The starting design is a 113-residue nanobody modelled against a VRR-NUC domain-containing protein from Deinococcus. All structures and outcomes here are computed, so the comparisons reflect predictions and not measured affinities.

Target: MDLTEAETEAQISDILIRHGWYPVKTDAALVIRGRGRVPRSHIPQGFPDMTYLLALSGTPLCLAALVETKTVTGKLSDAQTAKHAELRDLYGIRTHVLREPAQALALVGEGRRVVGLLRDRQQGRGP

Starting nanobody, numbered sequentially along the chain: QVQLVESGGGLVQPGRSLRLSCAASGYDISDKISAWYRQAPGKQRELVASILHDGVTYYADSVKGRFTISRDNGKNTVYLQMNSLKPEDTAVYYCNVDAGKYWGQGTQVTVSS

This is the structural model for those sequences.
Amino acid sequence: MDLTEAETEAQISDILIRHGWYPVKTDAALVIRGRGRVPRSHIPQGFPDMTYLLALSGTPLCLAALVETKTVTGKLSDAQTAKHAELRDLYGIRTHVLREPAQALALVGEGRRVVGLLRDRQQGRGP
Amino acid sequence: QVQLVESGGGLVQPGRSLRLSCAASGYDISDKISAWYRQAPGKQRELVASILHDGVTYYADSVKGRFTISRDNGKNTVYLQMNSLKPEDTAVYYCNVDAGKYWGQGTQVTVSS
Repeated sequence: MDLTEAETEAQISDILIRHGWYPVKTDAALVIRGRGRVPRSHIPQGFPDMTYLLALSGTPLCLAALVETKTVTGKLSDAQTAKHAELRDLYGIRTHVLREPAQALALVGEGRRVVGLLRDRQQGRGP
Repeated sequence: QVQLVESGGGLVQPGRSLRLSCAASGYDISDKISAWYRQAPGKQRELVASILHDGVTYYADSVKGRFTISRDNGKNTVYLQMNSLKPEDTAVYYCNVDAGKYWGQGTQVTVSS
């Protein structure tokens, strides 16, 4: 049974939230304003749908994972393709296109690794 | 070639236990995330339990306290111990390794009187 994009995003969010990530909707989706629909203010066109944040306790920073959710066969729009390339090429920022909820576990794992390395350093076990 | 072979499924009465095994070949799972998913007829596949690279585990609320995921790196195998089985646990159970990268063929678990 193939999930819709919305169902996939919901399951991805559930996995990440249960592992301590804070979800932020960052798409440039239209919102109703008066009698029309306008883009969500301050979000660049093509920006990934969701940004998930994970605390790096004891530091002024957090981790962010930028996630674009697609169905198995879904394609990035031209705006999404261009924005993802801009983030990668000009800023070195990775985006993640996830098509199945289990793929969120990769982000959980990477977050665990970083948090673990930081905790070891704070306790004097790392360089 | 990577293969995941699930075993341990079957028909059992409510309140009984089963232990599922997922033996991996062609791929070392010791530093990978492993998970068990299940899919009941007419329902979407759902994450049941996962074990992360560092051994930390996650469980769906519906199975917490009854199911235990574990990994034996020496045997390259991940397990799901299922205690106090209920009819609602009836599903095909799928082993997953490396966060969605490799899937087993599924093993049927049926909990019925």

The nanobody lies across a mostly helical surface. Its Ile33, Ser50 and Ala99, one from each CDR, meet the target's Leu105. CDR2 also covers the target's Val108, Gly109, Arg112 and Arg113, and reaches Arg18 and His19. In the framework, Tyr37 and Trp103 lie against target Ala102, while Arg45 and Asp61 form salt bridges with target Glu100 and Arg18, respectively. Each trial mutates the incumbent, the best design so far, and is compared with it.

## Trial 1: I33S+L52D

With I33S+L52D, the nanobody is predicted to bind far more weakly. Ile33 in CDR1 packs against the target's Leu105, and Leu52 in CDR2 against its Val108 and Arg112. Once both are polar, no reliable binding mode emerges. Lost hydrophobic packing is a likely cause, though the two effects cannot be separated.

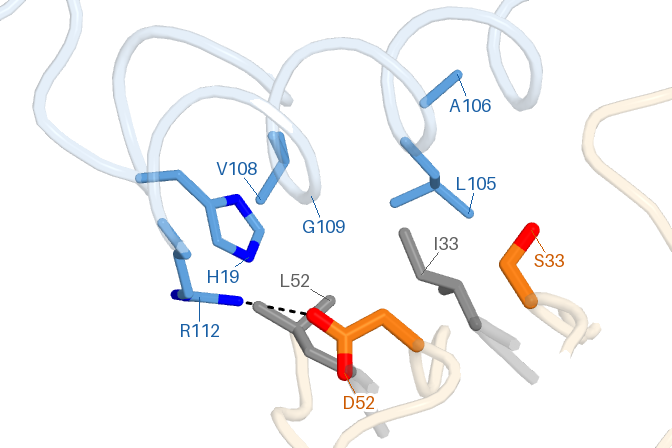
L52D+I33S near target Leu105, Val108 and Arg112, with old side chains gray, new ones orange and target residues blue. The close-ups each come from a single predicted structure, whose polar contacts are dashed; some don't hold up in repeat predictions, and the text doesn't count them.

## Trial 2: I33Y

I33Y greatly reduces predicted binding. The isoleucine resting on target Leu105 becomes a much larger aromatic residue, and the complex cannot be modelled with confidence. There may be too little room for a ring against this helix.

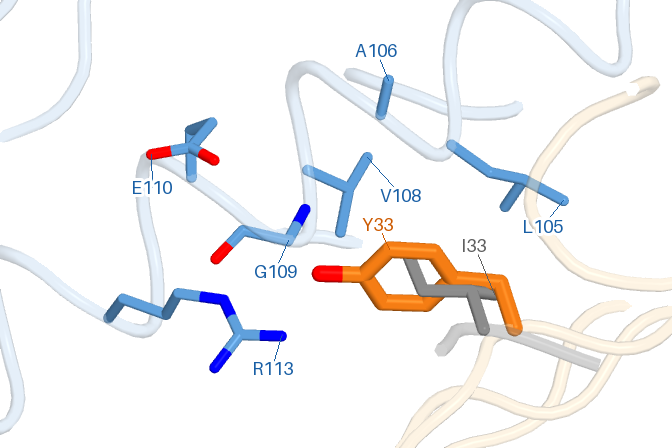
I33Y beside target Leu105, Ala106 and Gly109.

## Trial 3: I33T

I33T leaves predicted binding essentially unchanged. Threonine is beta-branched like isoleucine and still touches target Leu105, which suggests that a compact, partly polar side chain can serve here. The starting design remains the incumbent.

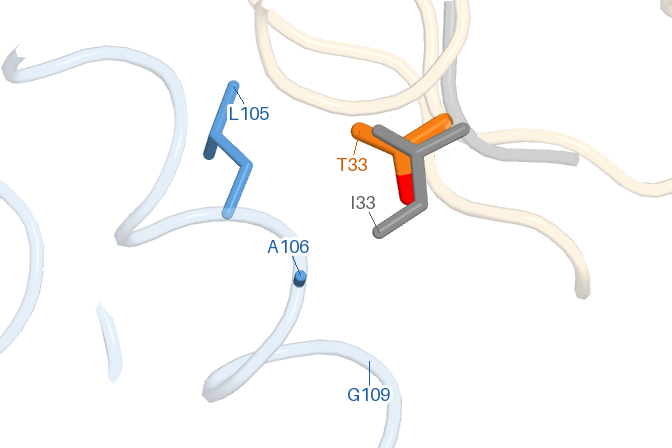
I33T with target Leu105, Ala106 and Gly109.

## Trial 4: S50Y

The S50Y variant is predicted to bind more tightly. Ser50 in CDR2 contacts only the target's Leu105, whereas tyrosine keeps that contact and hydrogen-bonds to its His19. A ring tipped with a hydroxyl seems well suited to spanning a hydrophobic residue and a polar one. S50Y is carried forward.

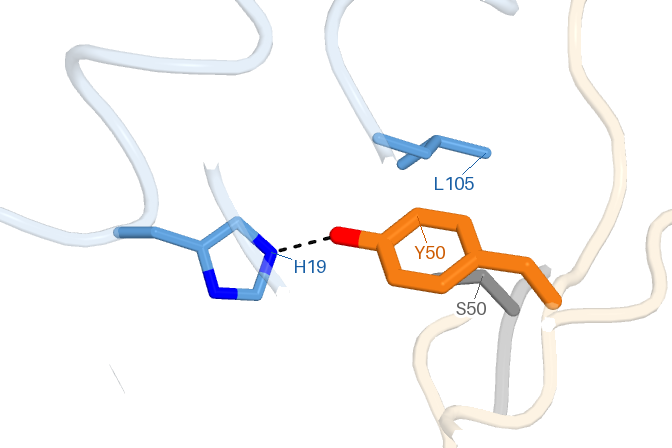
S50Y with target His19 and Leu105.

## Trial 5: D54I

Predicted binding falls sharply with D54I. In the incumbent, Asp54 of CDR2 forms a salt bridge with target Arg112. Isoleucine cannot pair with that charge, which may explain why the variant has no dependable placement.

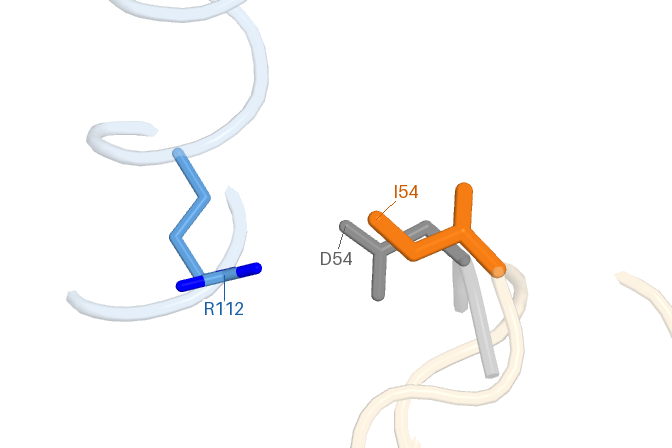
D54I near target Arg112, with the variant laid onto the earlier design's pose.

## Trial 6: I33V+Y50F

I33V+Y50F is predicted to bind much worse. Both binder positions touch target Leu105, and these small changes leave the docking uncertain. Phenylalanine lacks the hydroxyl that bonds to target His19. Since threonine, shaped like valine, is tolerated at 33, that loss is the likelier cause, but Y50F is not tested alone.

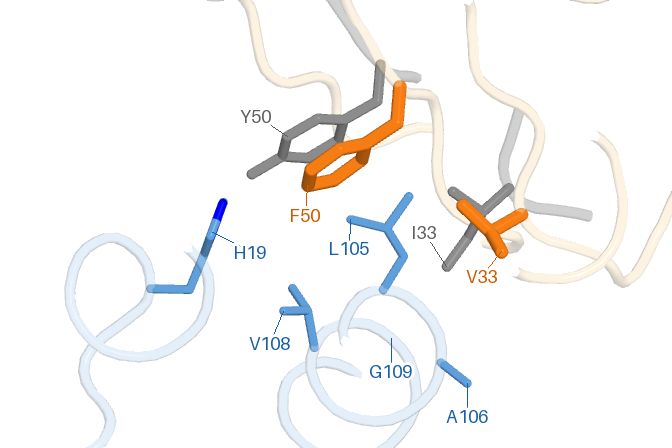
Y50F+I33V near target His19 and Leu105.

## Trial 7: Y50T+Y58A

Y50T+Y58A reduces predicted binding. Thr50 still meets target Leu105 but loses the hydrogen bond to His19. Further along CDR2, Tyr58 lies against target Arg18, while its alanine replacement only grazes His19. Removing either ring could account for the decline.

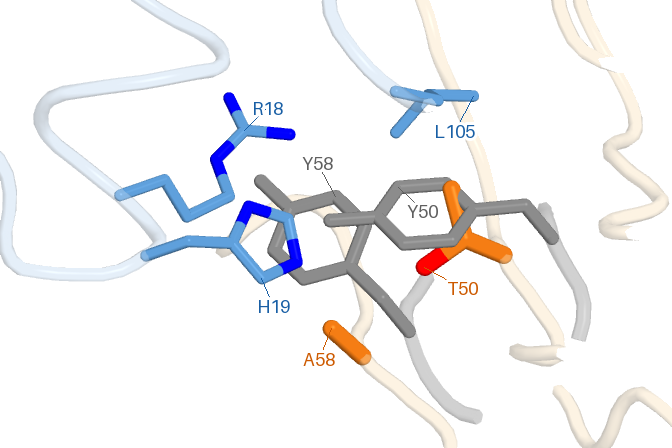
Y50T+Y58A with target Arg18, His19 and Leu105.

## Trial 8: V56E+G100F

The V56E+G100F nanobody is predicted to bind far worse. Val56 in CDR2 packs against target Arg112, and Gly100 in CDR3 just brushes target Ala102. No convincing complex results, even though glutamate could in principle pair with arginine. Lost packing at 56, or crowding and altered loop flexibility at 100, could be responsible.

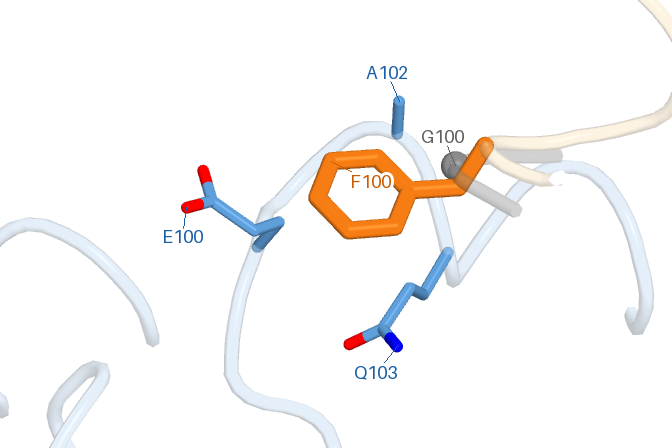
G100F near target Glu100, Ala102 and Gln103.

## Trial 9: V56L

With V56L, predicted binding stays about the same. Leucine touches target Arg112 as valine does, but the binder's Leu52 loses its own contact with that arginine. The longer side chain appears only to redistribute the packing, and Val56 stays.

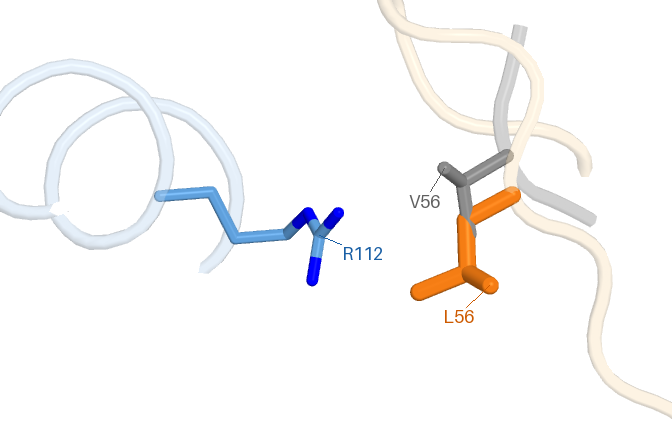
V56L beside target Arg112.

## Trial 10: Y50E

Y50E is predicted to bind far more weakly. Tyr50 links the target's His19 and Leu105, and with glutamate the binding mode becomes unclear. A carboxylate can accept hydrogen bonds, but probably sits poorly against leucine.

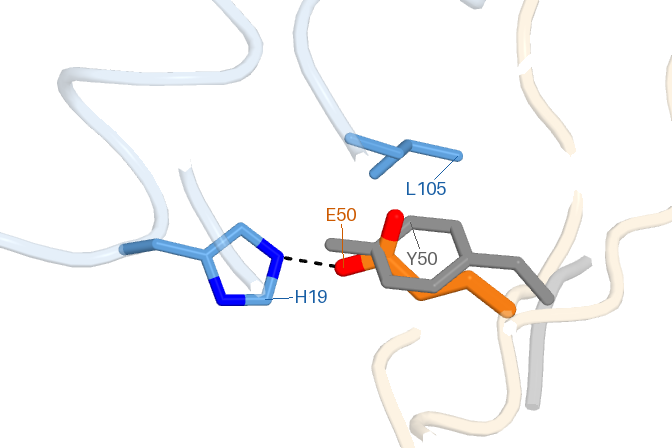
Y50E near target His19 and Leu105.

## Trial 11: V56F

V56F improves predicted binding. Phenylalanine keeps valine's contact with target Arg112 and extends to His19, plausibly because a broad ring packs well with both flat side chains. Binder Asp31 also gains a backbone hydrogen bond to target Arg113.

Some contacts disappear: binder Tyr37 loses its hydrogen bond to the target's Ala102 backbone, and binder Leu47 and Leu52 leave target Ile15 and Val108, respectively. The incumbent is now S50Y+V56F.

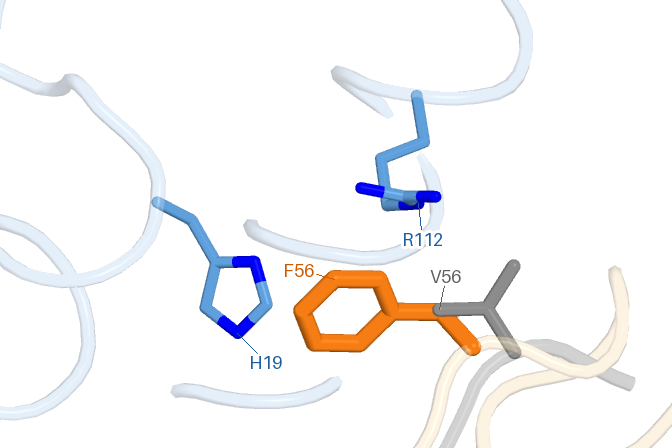
V56F with target His19 and Arg112.

## Trial 12: L52Y

L52Y brings a large drop in predicted binding. Leu52 packs against target Arg112, and the tyrosine variant cannot be placed reliably. With Phe56 already on that arginine, another ring may overcrowd the site.

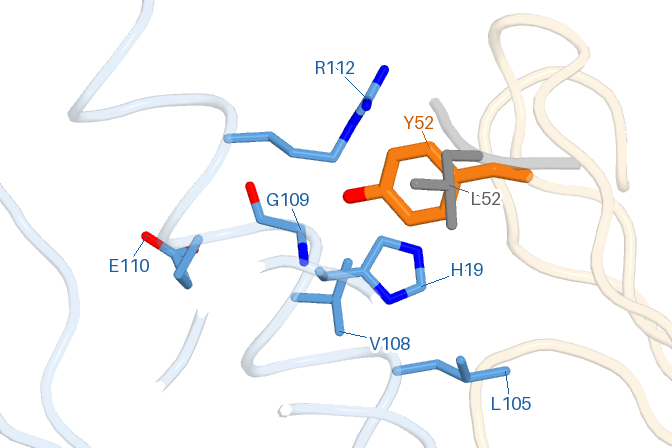
L52Y near target Val108, Gly109 and Arg112.

## Trial 13: A99Y

The A99Y variant is predicted to bind much more weakly. Ala99 in CDR3 sits against the target's Leu105 and Ala106, and tyrosine leaves no trustworthy complex. A methyl group presumably allows a close approach that a ring obstructs.

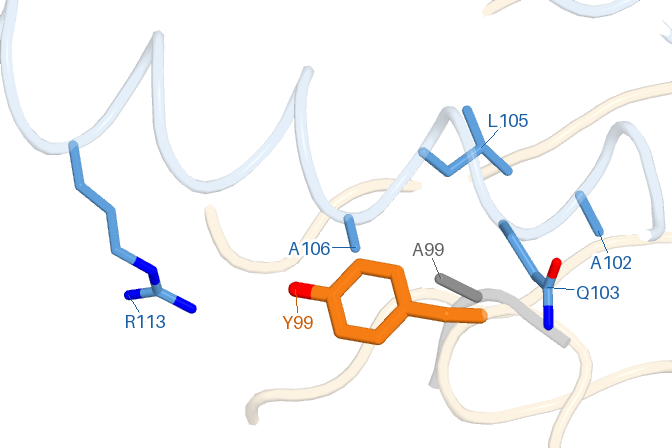
A99Y near target Ala102, Leu105 and Ala106.

## Trial 14: D31E

Predicted binding is effectively unchanged by D31E. Either residue at this CDR1 position makes a backbone hydrogen bond to target Arg113, so side-chain length seems to matter little. Asp31 is retained.

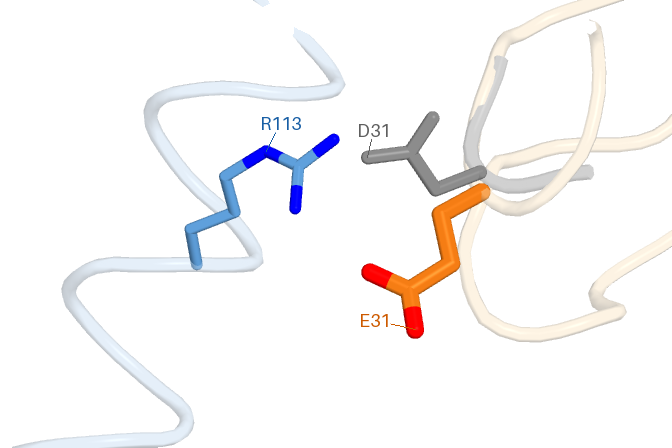
D31E beside target Arg113.

## Trial 15: H53Q+N96L

With H53Q+N96L, the nanobody is predicted to bind better. His53 in CDR2 lies against the target's Gly109 and Arg113, whereas glutamine only skims Gly109. At the base of CDR3, position 96 has marginal contact with target Ala102 as either asparagine or leucine.

These local contacts do not explain the gain. Elsewhere, binder Tyr37 now packs against and hydrogen-bonds to target Glu100 and recovers its bond to the Ala102 backbone, while binder Asp31 loses its bond to target Arg113. A small shift in seating may be involved. Both mutations are kept, and neither can be credited alone.

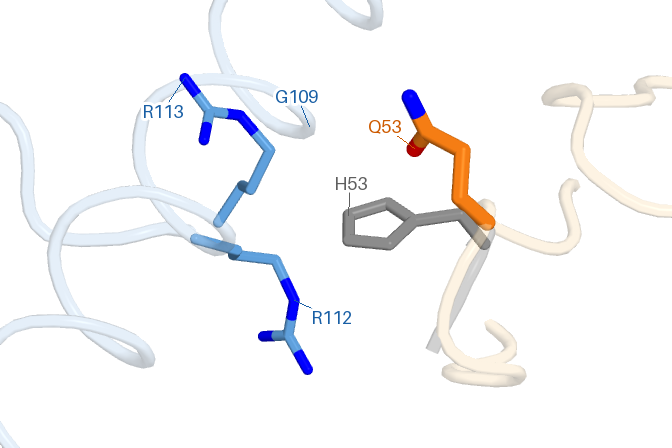
H53Q with target Gly109, Arg112 and Arg113.

## Trial 16: L52E

L52E strongly reduces predicted binding. Replacing the leucine on target Arg112 with glutamate leaves the docking unresolved, despite the complementary charge. Together with L52Y, this suggests that the position needs a nonpolar side chain of moderate size.

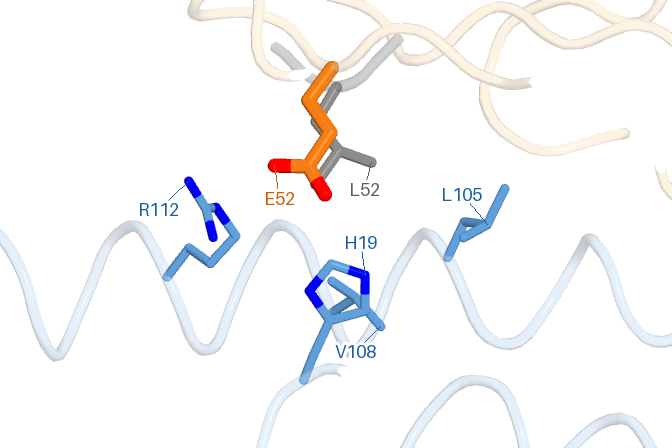
L52E near target Leu105, Val108 and Arg112, with the variant laid onto the earlier design's pose.

## What the target wants

The best design carries S50Y+H53Q+V56F+N96L. It is predicted to bind far more tightly than the starting nanobody, although confidence in its modelled interface is only moderate.

Final sequence: QVQLVESGGGLVQPGRSLRLSCAASGYDISDKISAWYRQAPGKQRELVAYILQDGFTYYADSVKGRFTISRDNGKNTVYLQMNSLKPEDTAVYYCLVDAGKYWGQGTQVTVSS

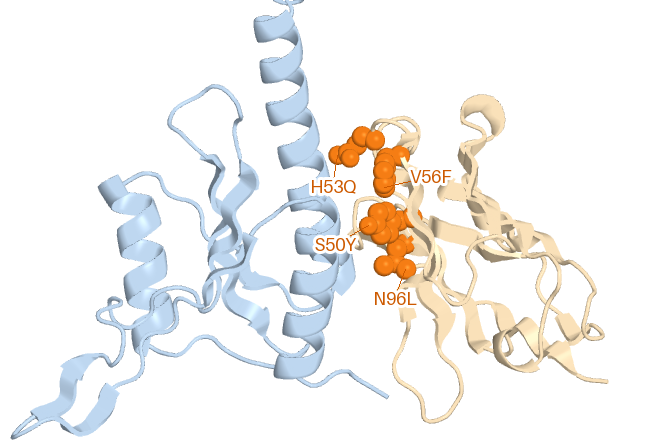
The whole final complex, with the target pale blue, the binder pale orange and the side chains that differ from the start as orange spheres.

Around the target's Leu105, the predictions favor compact side chains at binder positions 33 (isoleucine or threonine) and 99 (alanine). They favor tyrosine at 50, which in the final model also hydrogen-bonds to target Arg18 and His19. Target Arg112 is best served by a division of labor: Asp54 supplies the charge, Leu52 the aliphatic packing, and Phe56 a ring that also reaches His19.

Binder Tyr58 contacts target Arg18, and the framework's Tyr37, Arg45 and Trp103 surround target Glu100, though none of these is tested alone. Gln53 and Leu96 are supported only as a pair.

The predictions argue against tyrosine at 33, 52 or 99, glutamate at 50 or 52, and replacing Asp54 with a hydrophobic residue. They favor added rings where these can reach a further target residue, and give no support for swapping a packing contact for an acid simply because an arginine is nearby.